Researcher: The target is an ester cyclase from Nisaea: MTNKEIVQRFNHACLAGGDAQVFDEIFHPDFVNHTTIPGMGSGIDSMRNAIFNLLHVGLSDIRVEIDDQLEEGDKVATRKRILARHTGTLAGVPATGRAVEINVYDIVRLKDGRYIEHWGLNTLPLVVQSLKNG

The starting binder is a nanobody, numbered sequentially along its chain: QVQLQESGGGLVQAGGSLRLSCAASGTDIDPFFMGWYRQAPGKERELVAGIFIGGATYYADSVKGRFTISRDNAKNTVYLQMNSLKPEDTAVYYCAVVPANGFSVSSEYVYWGQGTQVTVSS

The two are predicted to dock like this:
């Protein structure tokens, strides 16, 4: 698989589909998430918790639309949208039933066909604020 | 410019309670992760408690069940209620604002308060 195809598989099978088996296959044991809250850890569990203990708890009918992908060397940059329905508690906000759209830009570096570094920026905080305020 | 002012520290006997406050100015804290960190002499600074934009909370294992973080967005203030205090809780406690997107954050832009001393006597 190409690096772009591996990122597409992550987004569709793991992020959208919630497939923990595919998740375990994709991440390098030395993986570092550079976009974390200081003191909460930066390893594989930072991504595992975000997907399985945050997004899939609070959201259902999750789809990922990849709007653009760029690759140079061992890095893939992805511009994407996470589309879902707010059906559970999301970051402390009880379900509203509303459709949500989270815009995401990330860069991953791959080594031996697996994720080894991640940098991200997304609109989840703004979406949560909107759901909280009504 | 963002400024954070901690208060409420002091000397307390083991088993006692303190409530720390962190008043923010220069930004609204509502859209950010807010954290309480602590640093004992000779130790690394550690995250003790945090509260996400949506109200979900985080606690270090060493303080679960004893500490409660809360925020009052109208007062632009975050609180740490510390109950059943132990001598090992002795540290300087720092308030932090992490201008984060709630799900993933860049650590480069953490704003820190100046800290407040908590001393727990045996």
């Amino acid at each position: 698989m190409t690096n772009k195809e591996i990122v597409q598989r992550f987004n569709h099978a793991c992020l959208a589909g919630g497939d923990a088996q595919v998740f375990d296959e994709i991440f390098h044991p030395d993986f570092v998430n550079h976009t974390t809250i200081p003191g909460m850890g930066s390893g594989i569990d930072s991504m595992r918790n975000a997907i399985f203990n945050l997004l899939h708890v609070g959201l259902s009918d999750i789809r990922v639309e990849i709007d653009d992908q760029l690759e140079e060397g061992d890095k893939v940059a992805t511009r994407k949208r996470i589309l879902a329905r707010h059906t559970g508690t999301l970051a402390g906000v009880p379900a509203t039933g509303r459709a949500v759209e989270i815009n995401v830009y990330d860069i991953v570096r791959l080594k031996d066909g697996r994720y080894i570094e991640h940098w991200g920026l997304n609109t989840l905080p703004l979406v949560v604020q909107s759901l909280k305020n009504g | 410019q963002v400024q954070l002012q901690e208060s409420g520290g002091g000397l307390v006997q083991a088993g006692g309670s303190l409530r720390l406050s962190c008043a923010a100015s220069g930004t609204d804290i509502d859209p950010f992760f807010m954290g309480w960190y602590r640093q004992a002499p000779g130790k690394e600074r550690e995250l003790v408690a945090g509260i996400f934009i949506g109200g979900a909370t985080y606690y270090a294992d060493s303080v679960k069940g004893r500490f409660t973080i809360s925020r009052d967005n109208a007062k632009n203030t975050v609180y740490l209620q510390m109950n059943s205090l132990k001598p090992e809780d002795t540290a300087v406690y720092y308030c932090a604002v992490v201008p984060a997107n709630g799900f993933s954050v860049s650590s480069e832009y953490v704003y820190w308060g100046q800290g407040t001393q908590v001393t727990v006597s045996s």

Where does it sit?

Modeller: Across the target's loops around Ile37, Pro38, Met40 and Ala91, a strand carrying Leu121 and Asn122, and a helix bearing Pro125, Val128, Gln129 and Lys132. All structures and effects here are model predictions, not measurements. Each variant is compared with the reference, the best design so far.

Researcher: What does F52Y do in CDR2?

Modeller: The modelled interface is essentially unchanged. Tyrosine lies against target Ile37 and Met40 as phenylalanine does, so the shared ring seems to be what counts. We keep Phe52.

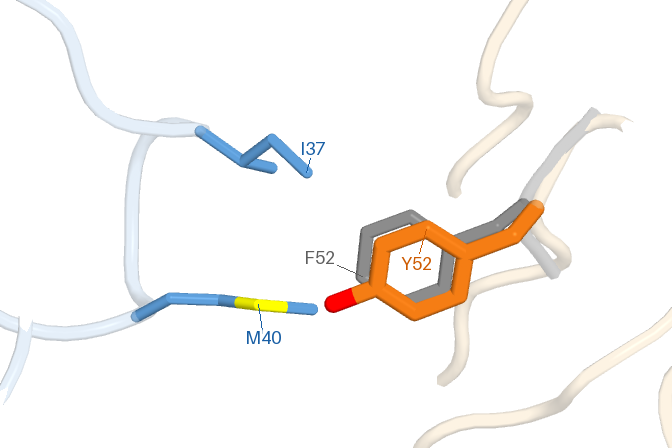
F52Y beside target Ile37 and Met40, with the old side chain gray, the new one orange and target residues blue. These views use one predicted model apiece and draw its polar contacts as dashes; the description keeps to bonds found in a majority of the models.

Researcher: And V105T in CDR3?

Modeller: It performs on a par in silico and is not kept. Valine contacts target Thr36 and Ile37, with a backbone hydrogen bond to Thr36. The more polar threonine only grazes Thr35 and Thr36, so valine's contacts look dispensable.

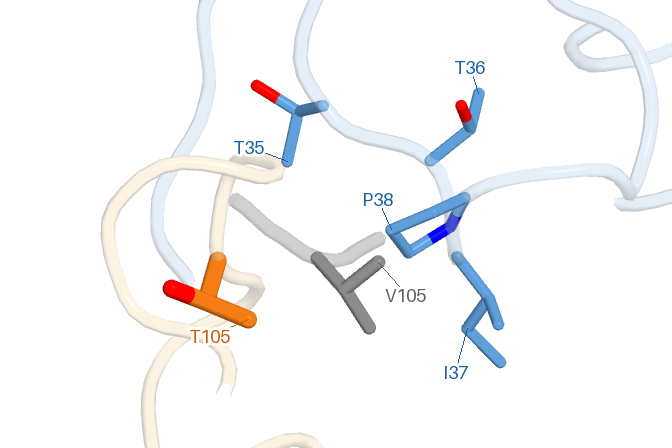
V105T near target Thr35, Thr36, Ile37 and Pro38.

Researcher: What about S104P/S107T in the same loop?

Modeller: Predicted binding is about the same, so the reference stands. Ser104 rests on target Thr35, whereas proline merely brushes Leu121. Neither residue at binder position 107 holds a contact.

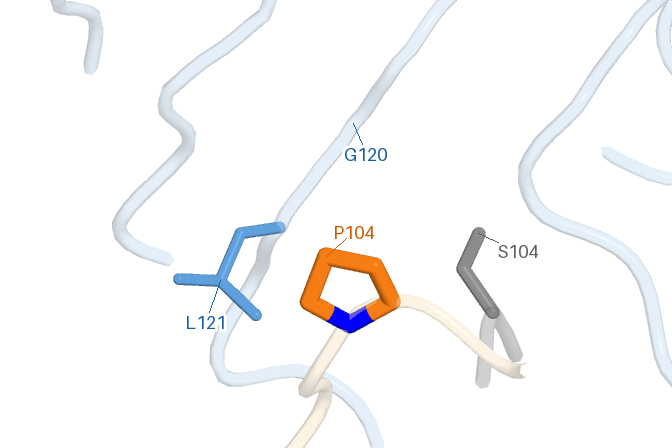
S104P near target Gly120 and Leu121, with the old binder laid onto the new pose.

Researcher: How does I29F/V105T fare?

Modeller: It outperforms in silico and becomes the reference. Neither new side chain touches the target steadily. Elsewhere, binder Phe32 gains target Pro125 and Val128, Ile53 trades Val128 for Lys132, and Asp30 loses its salt bridge to Lys132. Since V105T alone is neutral, Phe29 may be repositioning CDR1, by itself or with Thr105's help.

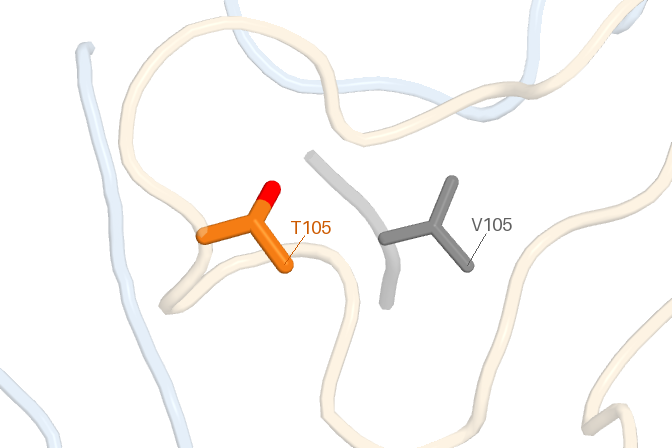
V105T, with the old binder laid onto the new pose and no target residue close enough to draw.

Researcher: What happens with I53W/G54N in CDR2?

Modeller: The modelled interface deteriorates sharply. In the reference, Ile53 leans on target Gln129 and Lys132, and Gly54 makes a backbone hydrogen bond with Ala91. The variant has no reliable pose to inspect. Tryptophan may be too bulky, or the turn may need glycine's flexibility.

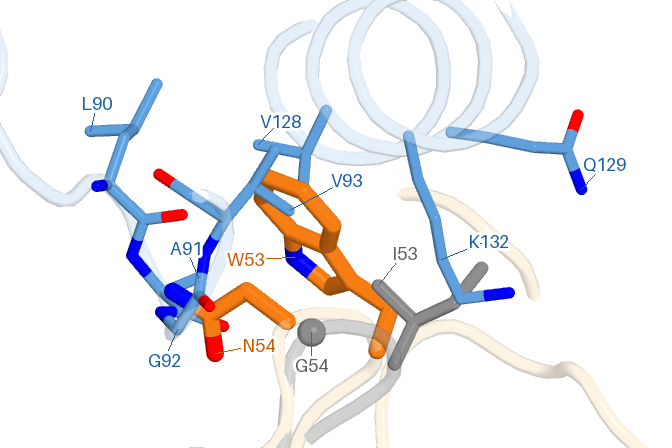
I53W/G54N laid onto the earlier design's pose, near target Ala91, Gly92, Val128, Gln129 and Lys132.

Researcher: And F32L/F103L?

Modeller: This variant is expected to be a weaker binder. In CDR1, Phe32 covers target Pro125 and Val128, while leucine keeps only Pro125. In CDR3, Phe103 meets Thr35, Leu121 and Pro125, while leucine scarcely reaches Leu121. The smaller side chains probably bury less surface, though either could be responsible.

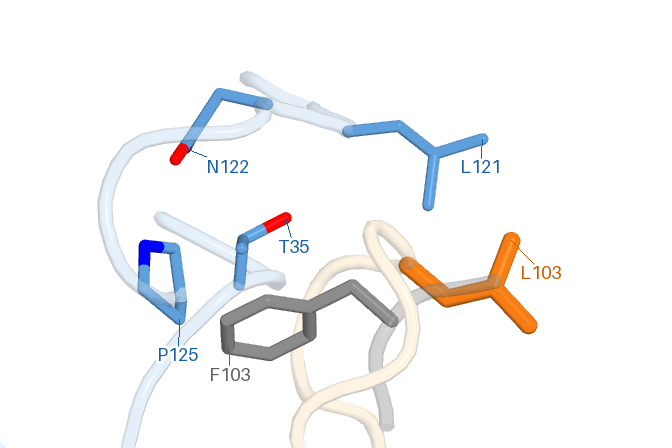
F103L beside target Thr35, Leu121, Asn122 and Pro125.

Researcher: What does F103W do?

Modeller: It makes no real difference in silico. Tryptophan keeps target Leu121 and exchanges Thr35 and Pro125 for Asn122. Either aromatic ring appears acceptable along this strand, and Phe103 stays.

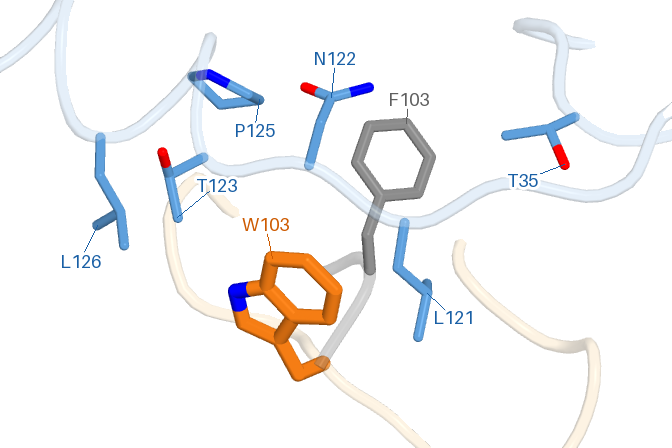
F103W beside target Thr35, Leu121, Asn122 and Pro125.

Researcher: How about F32W/V98I?

Modeller: The modelled interface improves, and both substitutions carry forward. Trp32 retains target Pro125 and Val128 and also reaches Ala91, spanning helix and loop. In CDR3, Ile98 meets target Ile37, where valine has no steady contact. Both add nonpolar contact, a plausible explanation, but their shares cannot be separated.

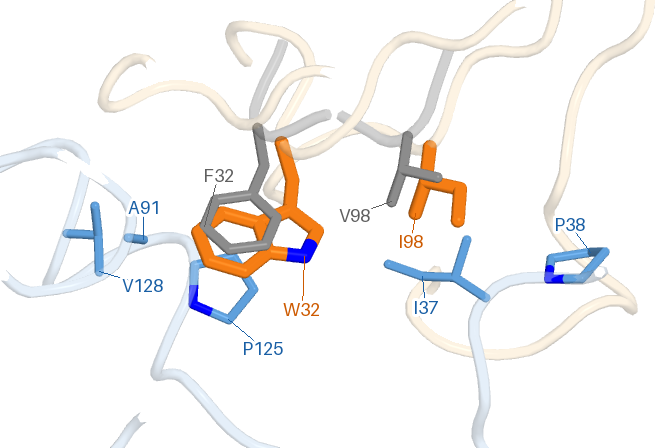
F32W/V98I with target Ile37, Pro38, Ala91, Pro125 and Val128.

Researcher: And N101D in CDR3?

Modeller: It ties with the reference in silico and is dropped. Asparagine and aspartate both just skim target Leu126, so the added charge apparently has little to act on.

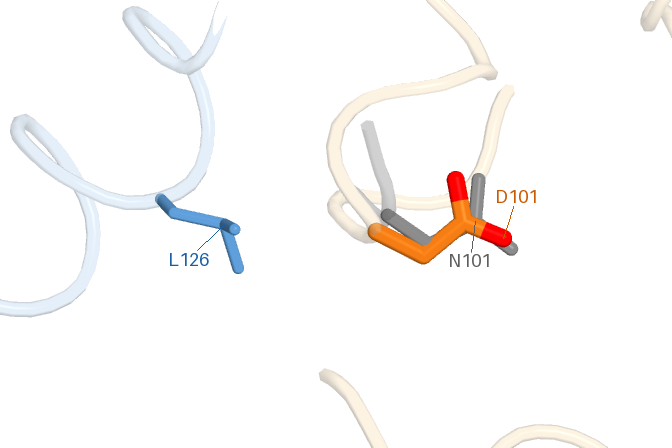
N101D near target Leu126.

Researcher: What comes of F29W/I53F?

Modeller: Expected binding stays level, and neither is kept. Phe29 touches target Leu126 in the current reference, and tryptophan loses that contact. Phe53 keeps target Gln129 and Lys132 but gives up isoleucine's contact with Val128. Together, the larger side chains bring no evident benefit.

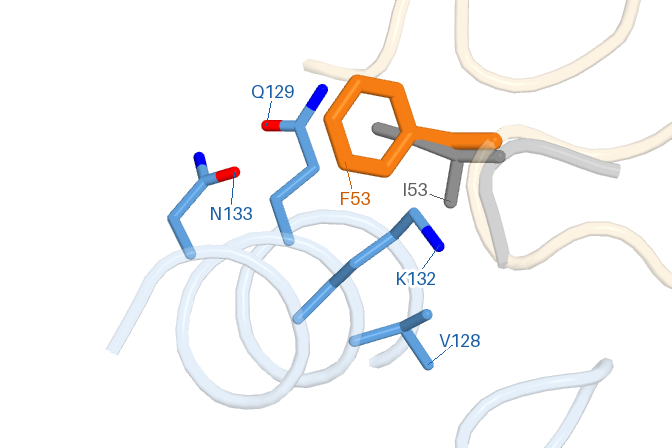
I53F beside target Val128, Gln129, Lys132 and Asn133.

Researcher: And F52L/G54D?

Modeller: It underperforms badly in silico, with no trustworthy pose. Leucine removes the ring that covers target Ile37 and Met40, and aspartate adds bulk and charge where glycine lies close to Ala91, Gly92 and Val93. As with I53W/G54N, Gly54 is replaced, which makes it a suspect, but it never changes alone.

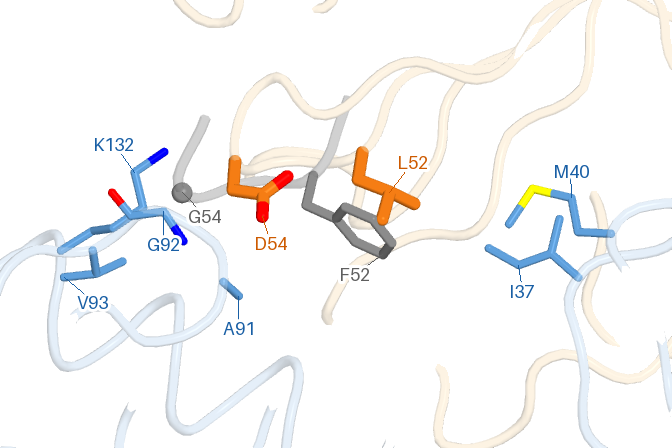
F52L/G54D with target Ile37, Met40, Ala91, Gly92, Val93 and Lys132.

Researcher: What does D30Q do in CDR1?

Modeller: Weaker binding is expected. Glutamine keeps aspartate's contact with target Gln129 and even adds a hydrogen bond, so the contacts don't explain the loss. Negative charge near target Lys132 may help, although this reference shows no salt bridge there.

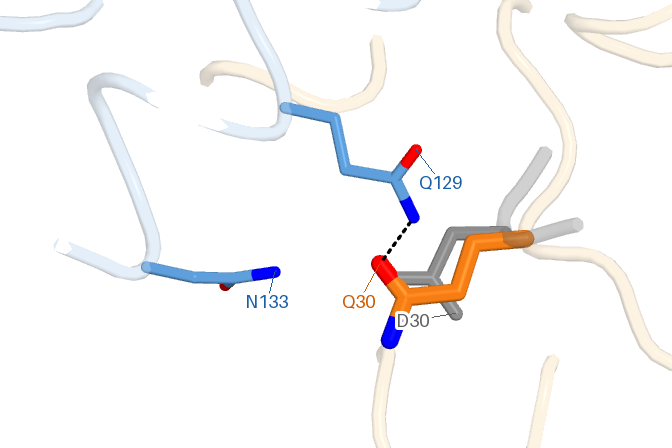
D30Q near target Gln129 and Asn133.

Researcher: And G55F in CDR2?

Modeller: The modelled interface deteriorates. Glycine lightly touches target Ala91 and Gly92, and the ring only grazes Ala91. Binder Ala100 loses target Pro125, although Asp30 regains its salt bridge to Lys132. The turn may accommodate a large side chain poorly.

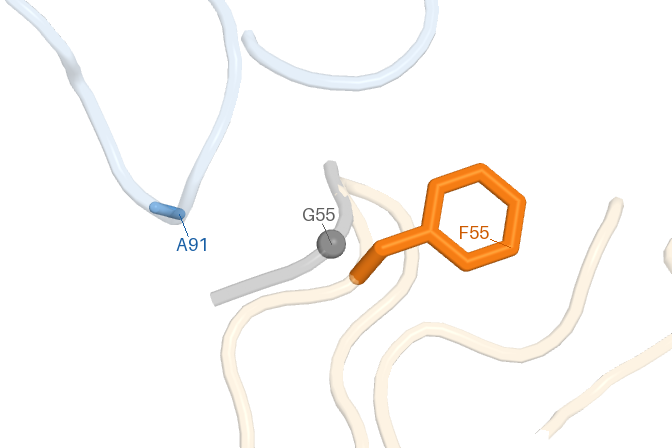
G55F near target Ala91.

Researcher: How does G102R fare in CDR3?

Modeller: It is expected to be a stronger binder and becomes the reference. Glycine skims target Leu121, Asn122 and Leu126, yet arginine holds no steady contact. Instead, binder Asp30 gains a backbone hydrogen bond to target Gln129 and the salt bridge to Lys132, and binder Ala100 settles against Gln129. The effect is probably indirect, perhaps through the shape of CDR3.

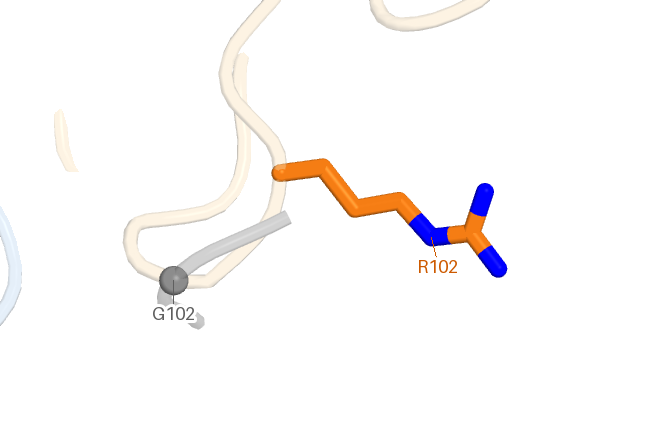
G102R, with the old binder laid onto the new pose and no target residue close enough to draw.

Researcher: And A56V in CDR2?

Modeller: The modelled interface holds steady, so Ala56 stays. Both side chains sit on target Ala91, and valine's extra bulk finds no new partner, while binder Ile53 loses target Val128.

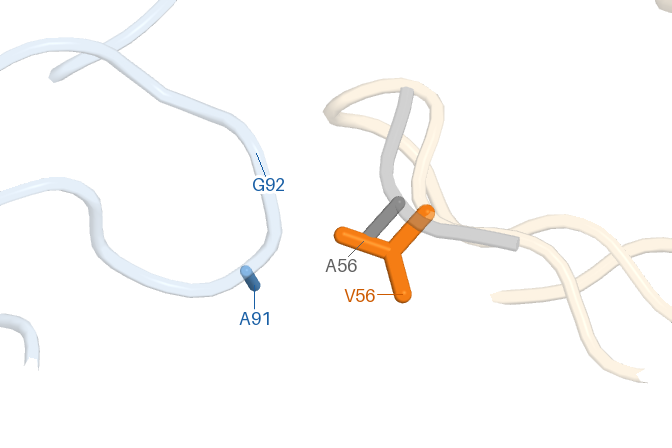
A56V beside target Ala91 and Gly92.

Researcher: Which design is best overall?

Modeller: The one carrying I29F/F32W/V98I/G102R/V105T, which far outperforms the start in silico and has a confidently predicted interface: QVQLQESGGGLVQAGGSLRLSCAASGTDFDPWFMGWYRQAPGKERELVAGIFIGGATYYADSVKGRFTISRDNAKNTVYLQMNSLKPEDTAVYYCAVIPANRFSTSSEYVYWGQGTQVTVSS

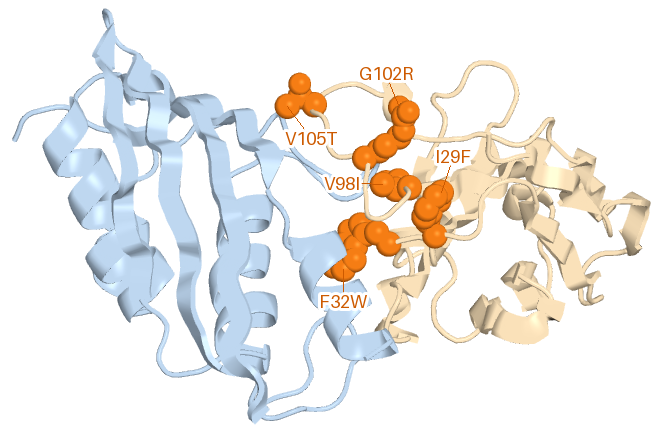
The final complex, with the target pale blue, the binder pale orange and side chains that differ from the start as orange spheres.

Researcher: What does this target want from a binder?

Modeller: The predictions favor nonpolar cover on two patches. Target Ile37 and Met40 take the binder's aromatic Phe33 and Phe52, with Tyr58 and Leu47 on Met40 and Ile98 on Ile37. Beside them, framework Tyr37 hydrogen-bonds to the backbone of target Pro38. Target Ala91, Pro125 and Val128 suit a large ring, Trp32, with binder Ile53 and Ala100 further along the helix.

They also favor an acidic binder residue at 30, near target Gln129 and Lys132, an aromatic at 103 against the strand, and glycines at 54 and 55 beside the target's Ala91 loop. Binder Phe29 and Arg102 belong to improved variants despite little direct contact, so loop shape probably matters too. Avoid bulk in the CDR2 glycine turn, glutamine at 30, and shrinking the rings at 32 and 103 together.